# Side-chain changes in a minibinder against an ErfK/YbiS/YcfS/YnhG family protein

The target was an ErfK/YbiS/YcfS/YnhG family protein from Sediminispirochaeta smaragdinae.

Target sequence: MIMSWNRREKKLVCGNRKIPCSCIVRNELNGWRPLANKPAQDEVVRSLPENIPYMPRPFPVGRWNVGRPVPRSHPYKAPYYIPTDAFQMLPRWELDDDGGYLRETEDMVRDEDYGLHCSSSNTTLGCIRITKEKDLLWMVEKINRTLDTGEKVYLEVAA

Starting binder sequence: MKEIAVINQDARGDIGPVLRIPYDPDRDPAEVARATARRVARALRRLGYRVRIRATPDGFVVDLPDGSRFYVVPDPAFAR

Co-folded model of the target and the binder:
């Protein structure tokens, strides 16, 4: 089974259905409003100097394997996460003293763990957000049925 | 290399940048996540916040009085 999504569109094709979705990525390049608790964020960043900073990007273009959906009890990503093997190489950034992105470096970071979920947030850090929980549950059922037959599931993402 | 993810969700529900913290793959992920949550809590206490650390099935949460929170999880997929 092949699911397909054009990043310019707000619907993903799965079987004979067009599923409402979004991939609105929160990062400094998109002009995000400051966090309401920015001073807390800045202090935590300073306390973890070993962190690996990178600029989040939308779900990468390509044809990716789709794994078996995983149940989540966490209120942010309940009831399921749909994993893929999608990844991209992104430049590591240098941060300023307040945790803002200062400049790219030559070091590359493998950015992975891109998938599909139904989040309470309107933005993601690169996953595809399925707008309605019932659509996610229908997709989970269809993916599970396909995988149970031994047939592979793919997600094709186009720009 | 294995990583712990630290994610700030402010009181309005906005998600901050994910902090990815590499750790020795021979260490227990739950132990590393707990230790990282304590570091987050100590940082917040330096600013005068009264915070709580909660264990969850996915890791730990550090709750602030204003309703914001920091998630500390060994599975970075949680953050996406």
């Amino acid at each position: 089974m092949i699911m397909s999504w054009n990043r310019r569109e707000k619907k993903l094709v799965c079987g004979n259905r067009k599923i409402p979705c979004s991939c609105i990525v929160r990062n400094e390049l998109n002009g995000w409003r400051p966090l309401a608790n920015k001073p807390a964020q800045d202090e935590v960043v300073r306390s973890l100097p070993e962190n690996i900073p990178y600029m989040p990007r939308p779900f990468p273009v390509g044809r990716w394997n789709v794994g078996r959906p995983v149940p989540r009890s966490h209120p942010y990503k309940a009831p399921y996460y749909i994993p893929t093997d999608a990844f991209q190489m992104l430049p590591r950034w240098e941060l300023d003293d307040d945790g803002g992105y200062l400049r790219e470096t030559e070091d590359m970071v493998r950015d992975e763990d891109y998938g599909l979920h139904c989040s309470s947030s309107n933005t993601t850090l690169g996953c595809i957000r399925i707008t309605k929980e019932k659509d996610l549950l229908w997709m989970v059922e269809k993916i599970n049925r396909t995988l149970d037959t031994g047939e592979k599931v793919y997600l094709e993402v186009a720009a | 290399m294995k990583e712990i993810a630290v994610i700030n969700q402010d009181a309005r529900g906005d998600i901050g940048p994910v902090l990815r913290i590499p750790y020795d793959p021979d260490r227990d992920p739950a132990e590393v996540a707990r230790a990282t949550a304590r570091r987050v809590a100590r940082a917040l206490r330096r600013l005068g916040y009264r915070v709580r650390i909660r264990a969850t099935p996915d890791g730990f949460v550090v709750d602030l009085p204003d309703g914001s929170r920091f998630y500390v999880v060994p599975d970075p997929a949680f953050a996406r």

Every structure and every judgment of binding below came from computation, not from experiment.

## The binder's loops and first helix

Step 1 combined the loop mutations R12H and P76K, and was predicted to leave binding about the same. Binder R12 had rested against target R33 and A36 and hydrogen-bonded to the P34 backbone, whereas histidine only grazed target R26 and A36. Relief of repulsion from R33 may have offset the loss. Position 76 stayed marginal, and the starting design remained the baseline.

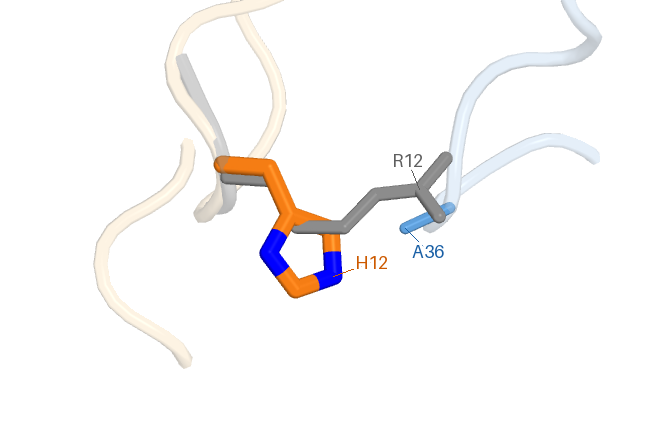
R12H near target A36, with the old binder laid onto the new pose, the old side chain in gray, the new one in orange and target residues in blue. Dashes in these pictures mark polar contacts in a single prediction; the text follows the consensus of the predictions, so the two can differ.

In step 2, R39F and D75P were predicted to weaken binding. On the binder's first helix, R39 had met the target's S47 backbone, L48 and the charge of E50, but phenylalanine merely brushed L48. Proline removed a loop salt bridge to target R72. Either could have been responsible, and neither was kept.

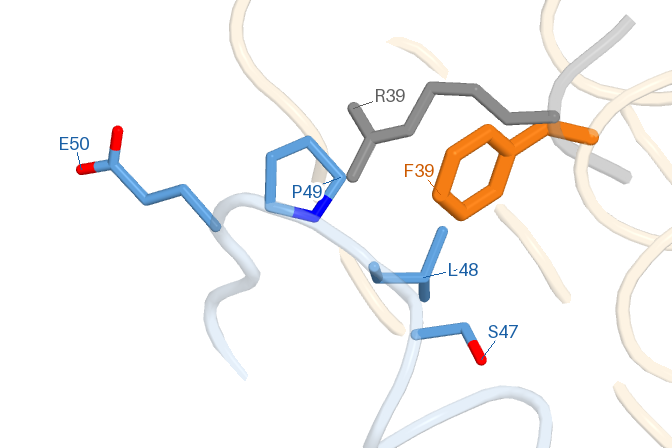
R39F beside target S47, L48, P49 and E50.

## The second strand and its neighbors

Step 3, L19E, was predicted to weaken binding sharply. In the binder's second strand, leucine had lain against target V45 and N51; with glutamate, the binder could not be placed reliably. Burying a charge in this largely nonpolar spot was probably costly.

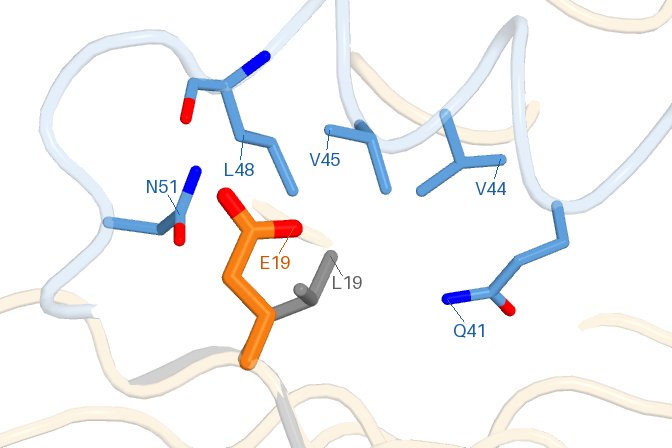
L19E laid onto the earlier design's pose, among target Q41, V44, V45, L48 and N51.

For L19V with L47R, in step 4, the prediction was much weaker binding. The pose was again uncertain, so no new contacts could be trusted. Valine may have been too short to fill the space by target V45, or arginine a poor substitute for the helix leucine that had rested against target E43. The baseline stood.

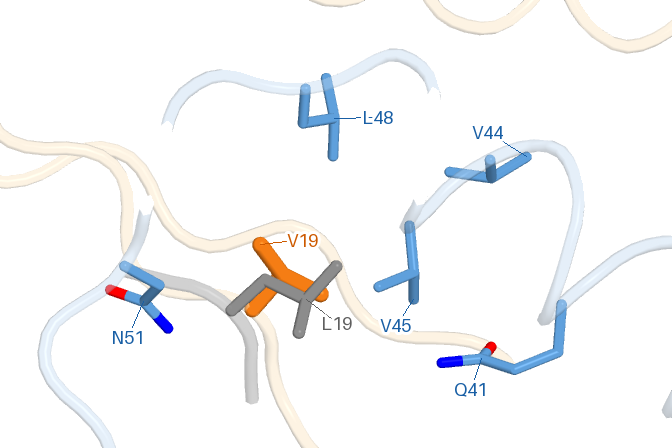
L19V with target Q41, V44, V45, L48 and N51.

## The C-terminal loop and the helix face

A79L, in step 5, was predicted to strengthen binding and became the baseline. Like alanine, leucine made only glancing contact with target K77 and L125. However, the neighboring binder R80 gained backbone hydrogen bonds to target T124 and C127, and binder P17 reached target W93. The benefit may have come indirectly, through the seating of the tail.

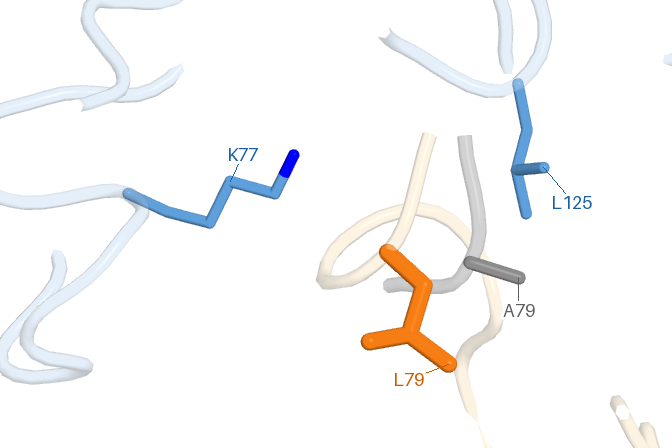
A79L near target K77 and L125.

Step 6 paired E3I with A43L and was predicted to weaken binding greatly. Position 3, in the first strand, lost only a faint contact with target I52. Binder A43 had sat against target E43 and V44, but leucine lay against S47 instead, and binder R46 lost its salt bridge to E43. The larger residue plausibly disturbed a close fit between helices, although it was not tested alone.

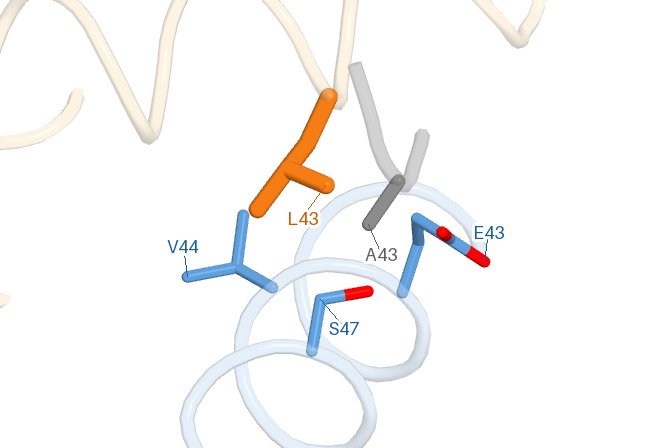
A43L facing target E43, V44 and S47.

Together, R12W, R20M, F78D and R80M were predicted to weaken binding severely in step 7. Binder R80 had formed a salt bridge with target D111 and hydrogen bonds with Y54 and Y114, none of which methionine reproduced. Binder D78 lost the phenylalanine's contacts with target H74 and K77, and W12 only skimmed target R33 and A36, while M20 preserved the strand pairing with target I52. The tail was a likely source of the loss, and the baseline was unchanged.

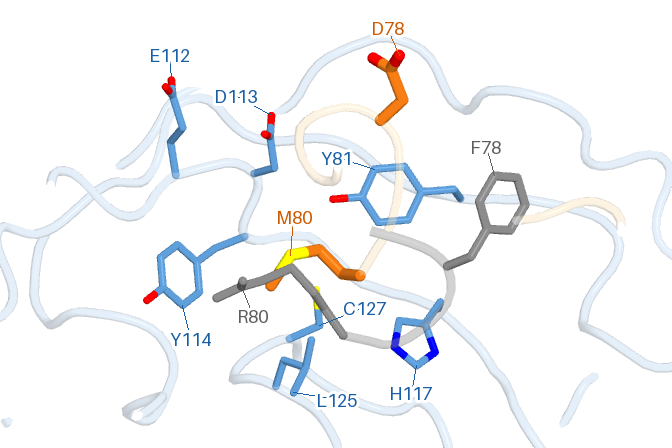
R80M and F78D with target Y81, E112, D113, Y114, H117, L125 and C127.

## The paired strand and its flanking contacts

Step 8 introduced I15H and R20L, which were predicted to strengthen binding. Loop residue 15 traded a hydrogen bond to target N27 for a backbone pairing with R26 and contact with L125. Binder L20 gave up a hydrogen bond to target R110, but kept the strand pairing and lay against both I52 and Y54, nonpolar surfaces suited to leucine. Both mutations entered the baseline, their separate contributions unresolved.

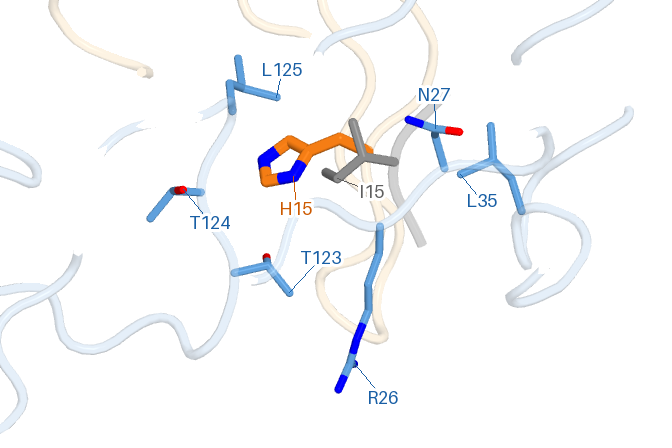
I15H among target R26, N27, L35, T123, T124 and L125.

No appreciable change in binding was predicted for R46K in step 9. Lysine retained the positive charge on the helix but not the salt bridge to target E43, suggesting that this pairing contributed little. The baseline kept arginine.

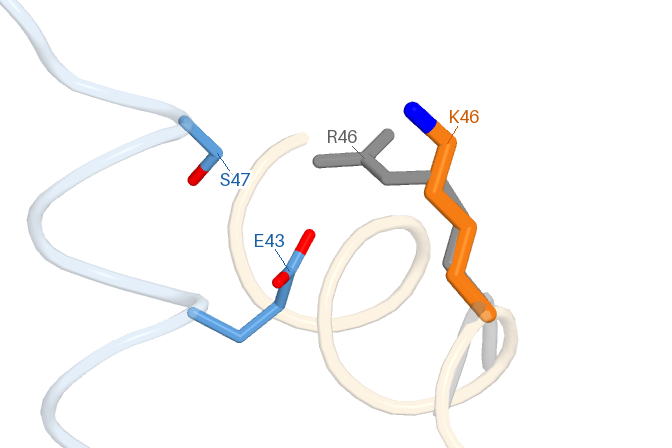
R46K beside target E43 and S47.

In step 10, D10G, H15N, R39L and Y71R were predicted to weaken binding drastically. The original residues had engaged separate parts of the target: binder D10 at L35 and A36, H15 at R26 and L125, R39 at S47, L48 and E50, and Y71 at Y76. The variant had no dependable pose, so the loss could not be traced to any one site.

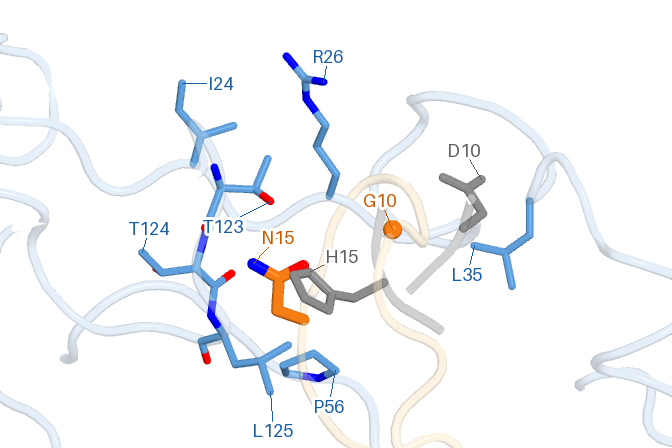
H15N and D10G laid onto the earlier design's pose, with target I24, R26, L35, P56, T123, T124 and L125.

Step 11, P17R, was predicted to leave binding essentially unchanged and was not adopted. Proline, in the second strand, had touched target M55 and Y101. Arginine formed a salt bridge with target E28 and hydrogen bonds with Q41, G99 and Y101, but binder V18 lost its backbone pairing with target Y54. The polar gains may have been canceled by poorer strand pairing and the cost of shedding water.

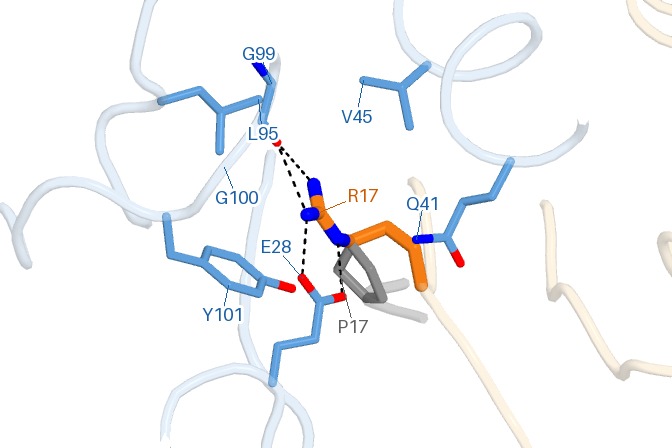
P17R with target E28, Q41, V45, L95, G99, G100 and Y101.

Weaker binding was predicted for step 12, comprising R39S, R46L, P57E and R80L. Binder S39 scarcely reached target S47, and L46 had no lasting partner. Binder L80 lay against target Y76 and L125, but lacked arginine's bonds to Y54, D111 and E112. New hydrogen bonds from binder E57, in a loop, to target S73 and H74 evidently did not compensate, and the set was discarded.

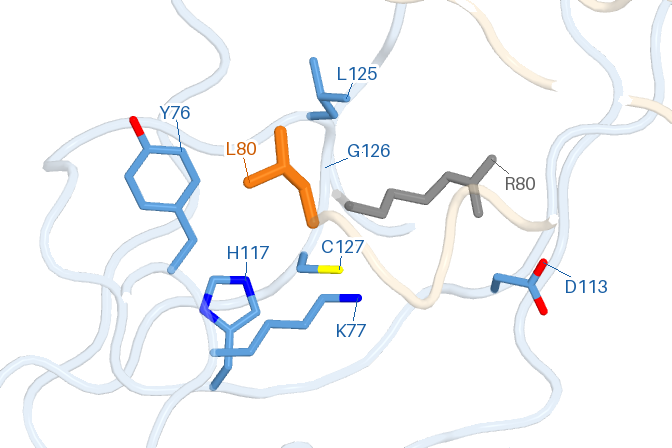
R80L with target Y76, K77, D113, H117, L125, G126 and C127.

## The target's L35–N37 loop and the surface around Y54

D10E, the sole mutation in step 13, was predicted to weaken binding substantially. Glutamate kept aspartate's contacts with target L35 and A36, including the hydrogen bond to the A36 backbone, while binder R12 lost contact with A36. These modest changes did not explain so large an effect, though the longer side chain may have strained the loop.

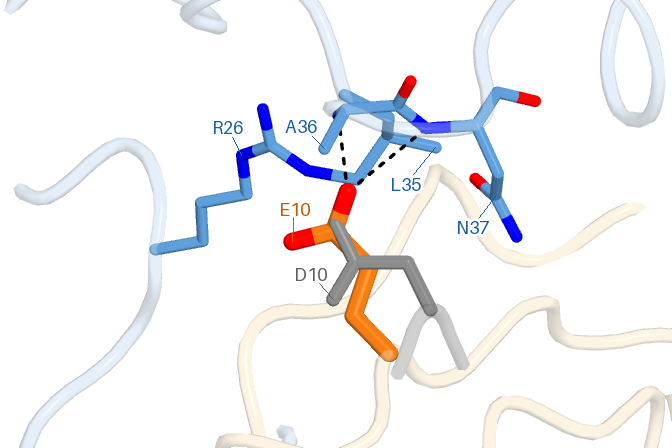
D10E near target R26, L35, A36 and N37.

Step 14 brought together P17M, L19I, R39I and Y49K, and was predicted to strengthen binding. Binder M17 spread across target Q41, Y54, M55, W93 and L102, a mostly hydrophobic surface suited to a flexible nonpolar chain, and its backbone hydrogen-bonded to Q41. Binder I19 retained leucine's contacts with target V45, N51 and P53. Binder I39 lay against target S47 and L48 without the E50 salt bridge, and K49 lost contact with target A40. Methionine was a plausible contributor but was not isolated; all four mutations joined the baseline.

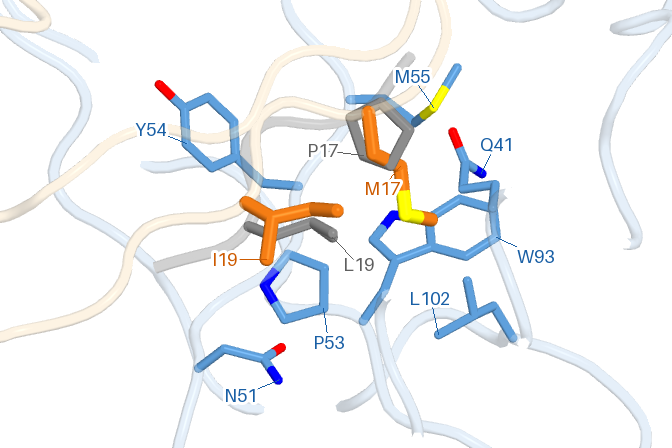
P17M and L19I with target Q41, N51, P53, Y54, M55, W93 and L102.

With L20A, step 15 was predicted to leave binding much as it was. Alanine lost the side-chain contact with target Y54 but maintained the backbone pairing with I52, which was probably this position's main contribution. Leucine was retained.

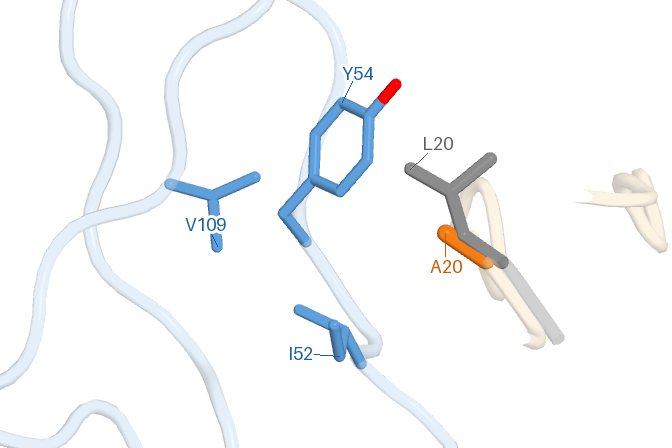
L20A beside target I52, Y54 and V109.

The combination of N8F, H15I, M17P and L20A was predicted to weaken binding in step 16. In the first strand, binder F8 could not make asparagine's hydrogen bonds to target N37 and Q41, and P17 lost methionine's contacts with target Q41 and L102. Binder I15 still touched target L125, but hydrogen-bonded to N27 in place of R26. As L20A had been neutral alone, the cause probably lay among the other mutations.

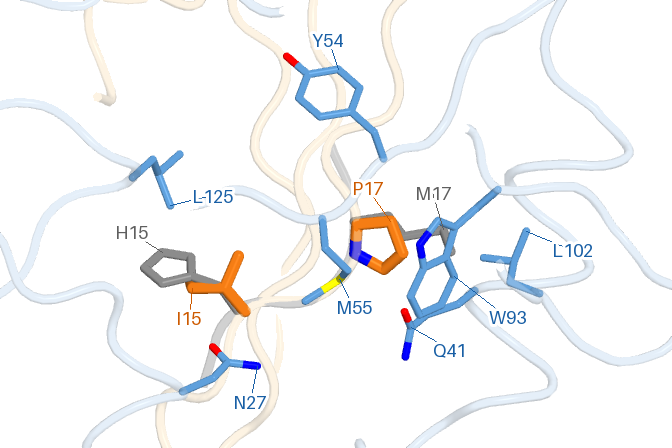
M17P and H15I with target N27, Q41, Y54, M55, W93, L102 and L125.

## The loop between the first two strands

For step 17, R12N and H15I, predicted binding held roughly steady, as did the baseline. Binder N12 stayed against target R33 without a repelling charge, and its backbone hydrogen-bonded to R26 and R33. Binder I15 preserved histidine's backbone pairing with target R26 and its contact with L125, suggesting that the imidazole ring was not essential.

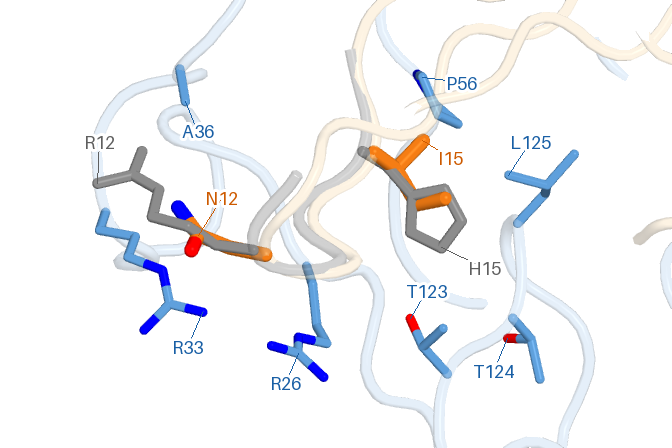
H15I and R12N with target R26, R33, A36, P56, T123, T124 and L125.

D10W and L44F, in step 18, were predicted to weaken binding. On the helix, F44 met target A40 and V44 just as leucine had. Binder W10 touched only target N37, losing L35 and A36, while binder N8 and R12 lost hydrogen bonds to target N37 and P34. This pointed toward disruption of the loop, though the two mutations were not separated.

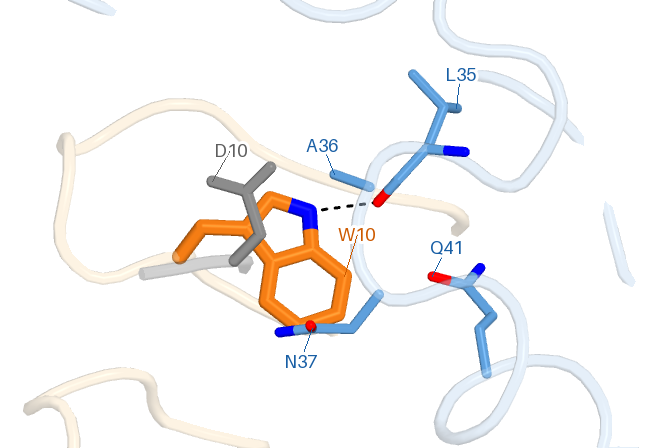
D10W near target L35, A36, N37 and Q41.

Step 19, G16K, was predicted to weaken binding and was not kept. Glycine, at the start of the second strand, had lain lightly against target L35, Q41, M55 and P56. Lysine gained no firm contact, and binder D10 lost its hold on target L35 and A36. The added side chain may have crowded the junction or altered a backbone shape that favored glycine.

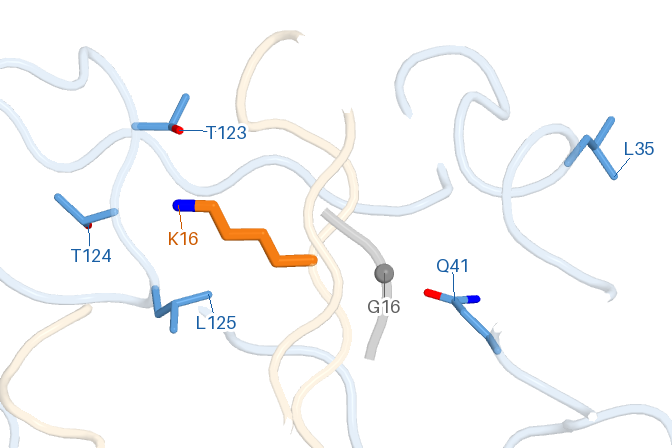
G16K with target L35, Q41, T123, T124 and L125.

## What the predictions favored

The best design was the baseline from step 14, carrying I15H, P17M, L19I, R20L, R39I, Y49K and A79L. It had a confidently modeled interface and was predicted to bind far more strongly than the start.

Final binder sequence: MKEIAVINQDARGDHGMVILIPYDPDRDPAEVARATARIVARALRRLGKRVRIRATPDGFVVDLPDGSRFYVVPDPAFLR

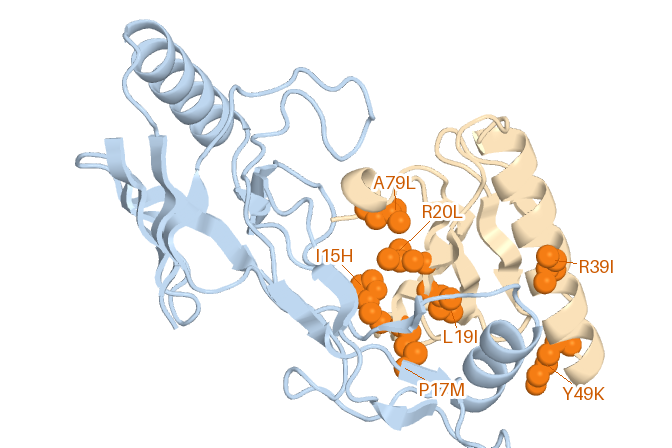
The whole final complex, with the target in pale blue, the binder in pale orange and side chains that differ from the start as orange spheres.

The predictions favored a binder strand pairing with target I52 and Y54 through the backbones of residues 20 and 18. Along it, they favored leucine or isoleucine at 19, against target V45, and probably methionine at 17, toward target W93 and L102. On the helix, binder I39, V40, A43 and L44 offered a nonpolar face to the target from A40 to L48, with position 43 apparently best kept small.

Around this core, the preferred binder residues were aspartate at 10 against target L35 and A36, glycine at 16 and leucine at 79. Evidence from combined mutations also supported asparagine at 8, for target N37 and Q41, and arginine at 80, for target D111 and Y54. Binder positions 12, 15, 20 and 46 tolerated some variation. The changes to avoid, on these predictions, were a negative charge at 19, a longer side chain at 10, lysine at 16 and, less certainly, a nonpolar replacement for R80.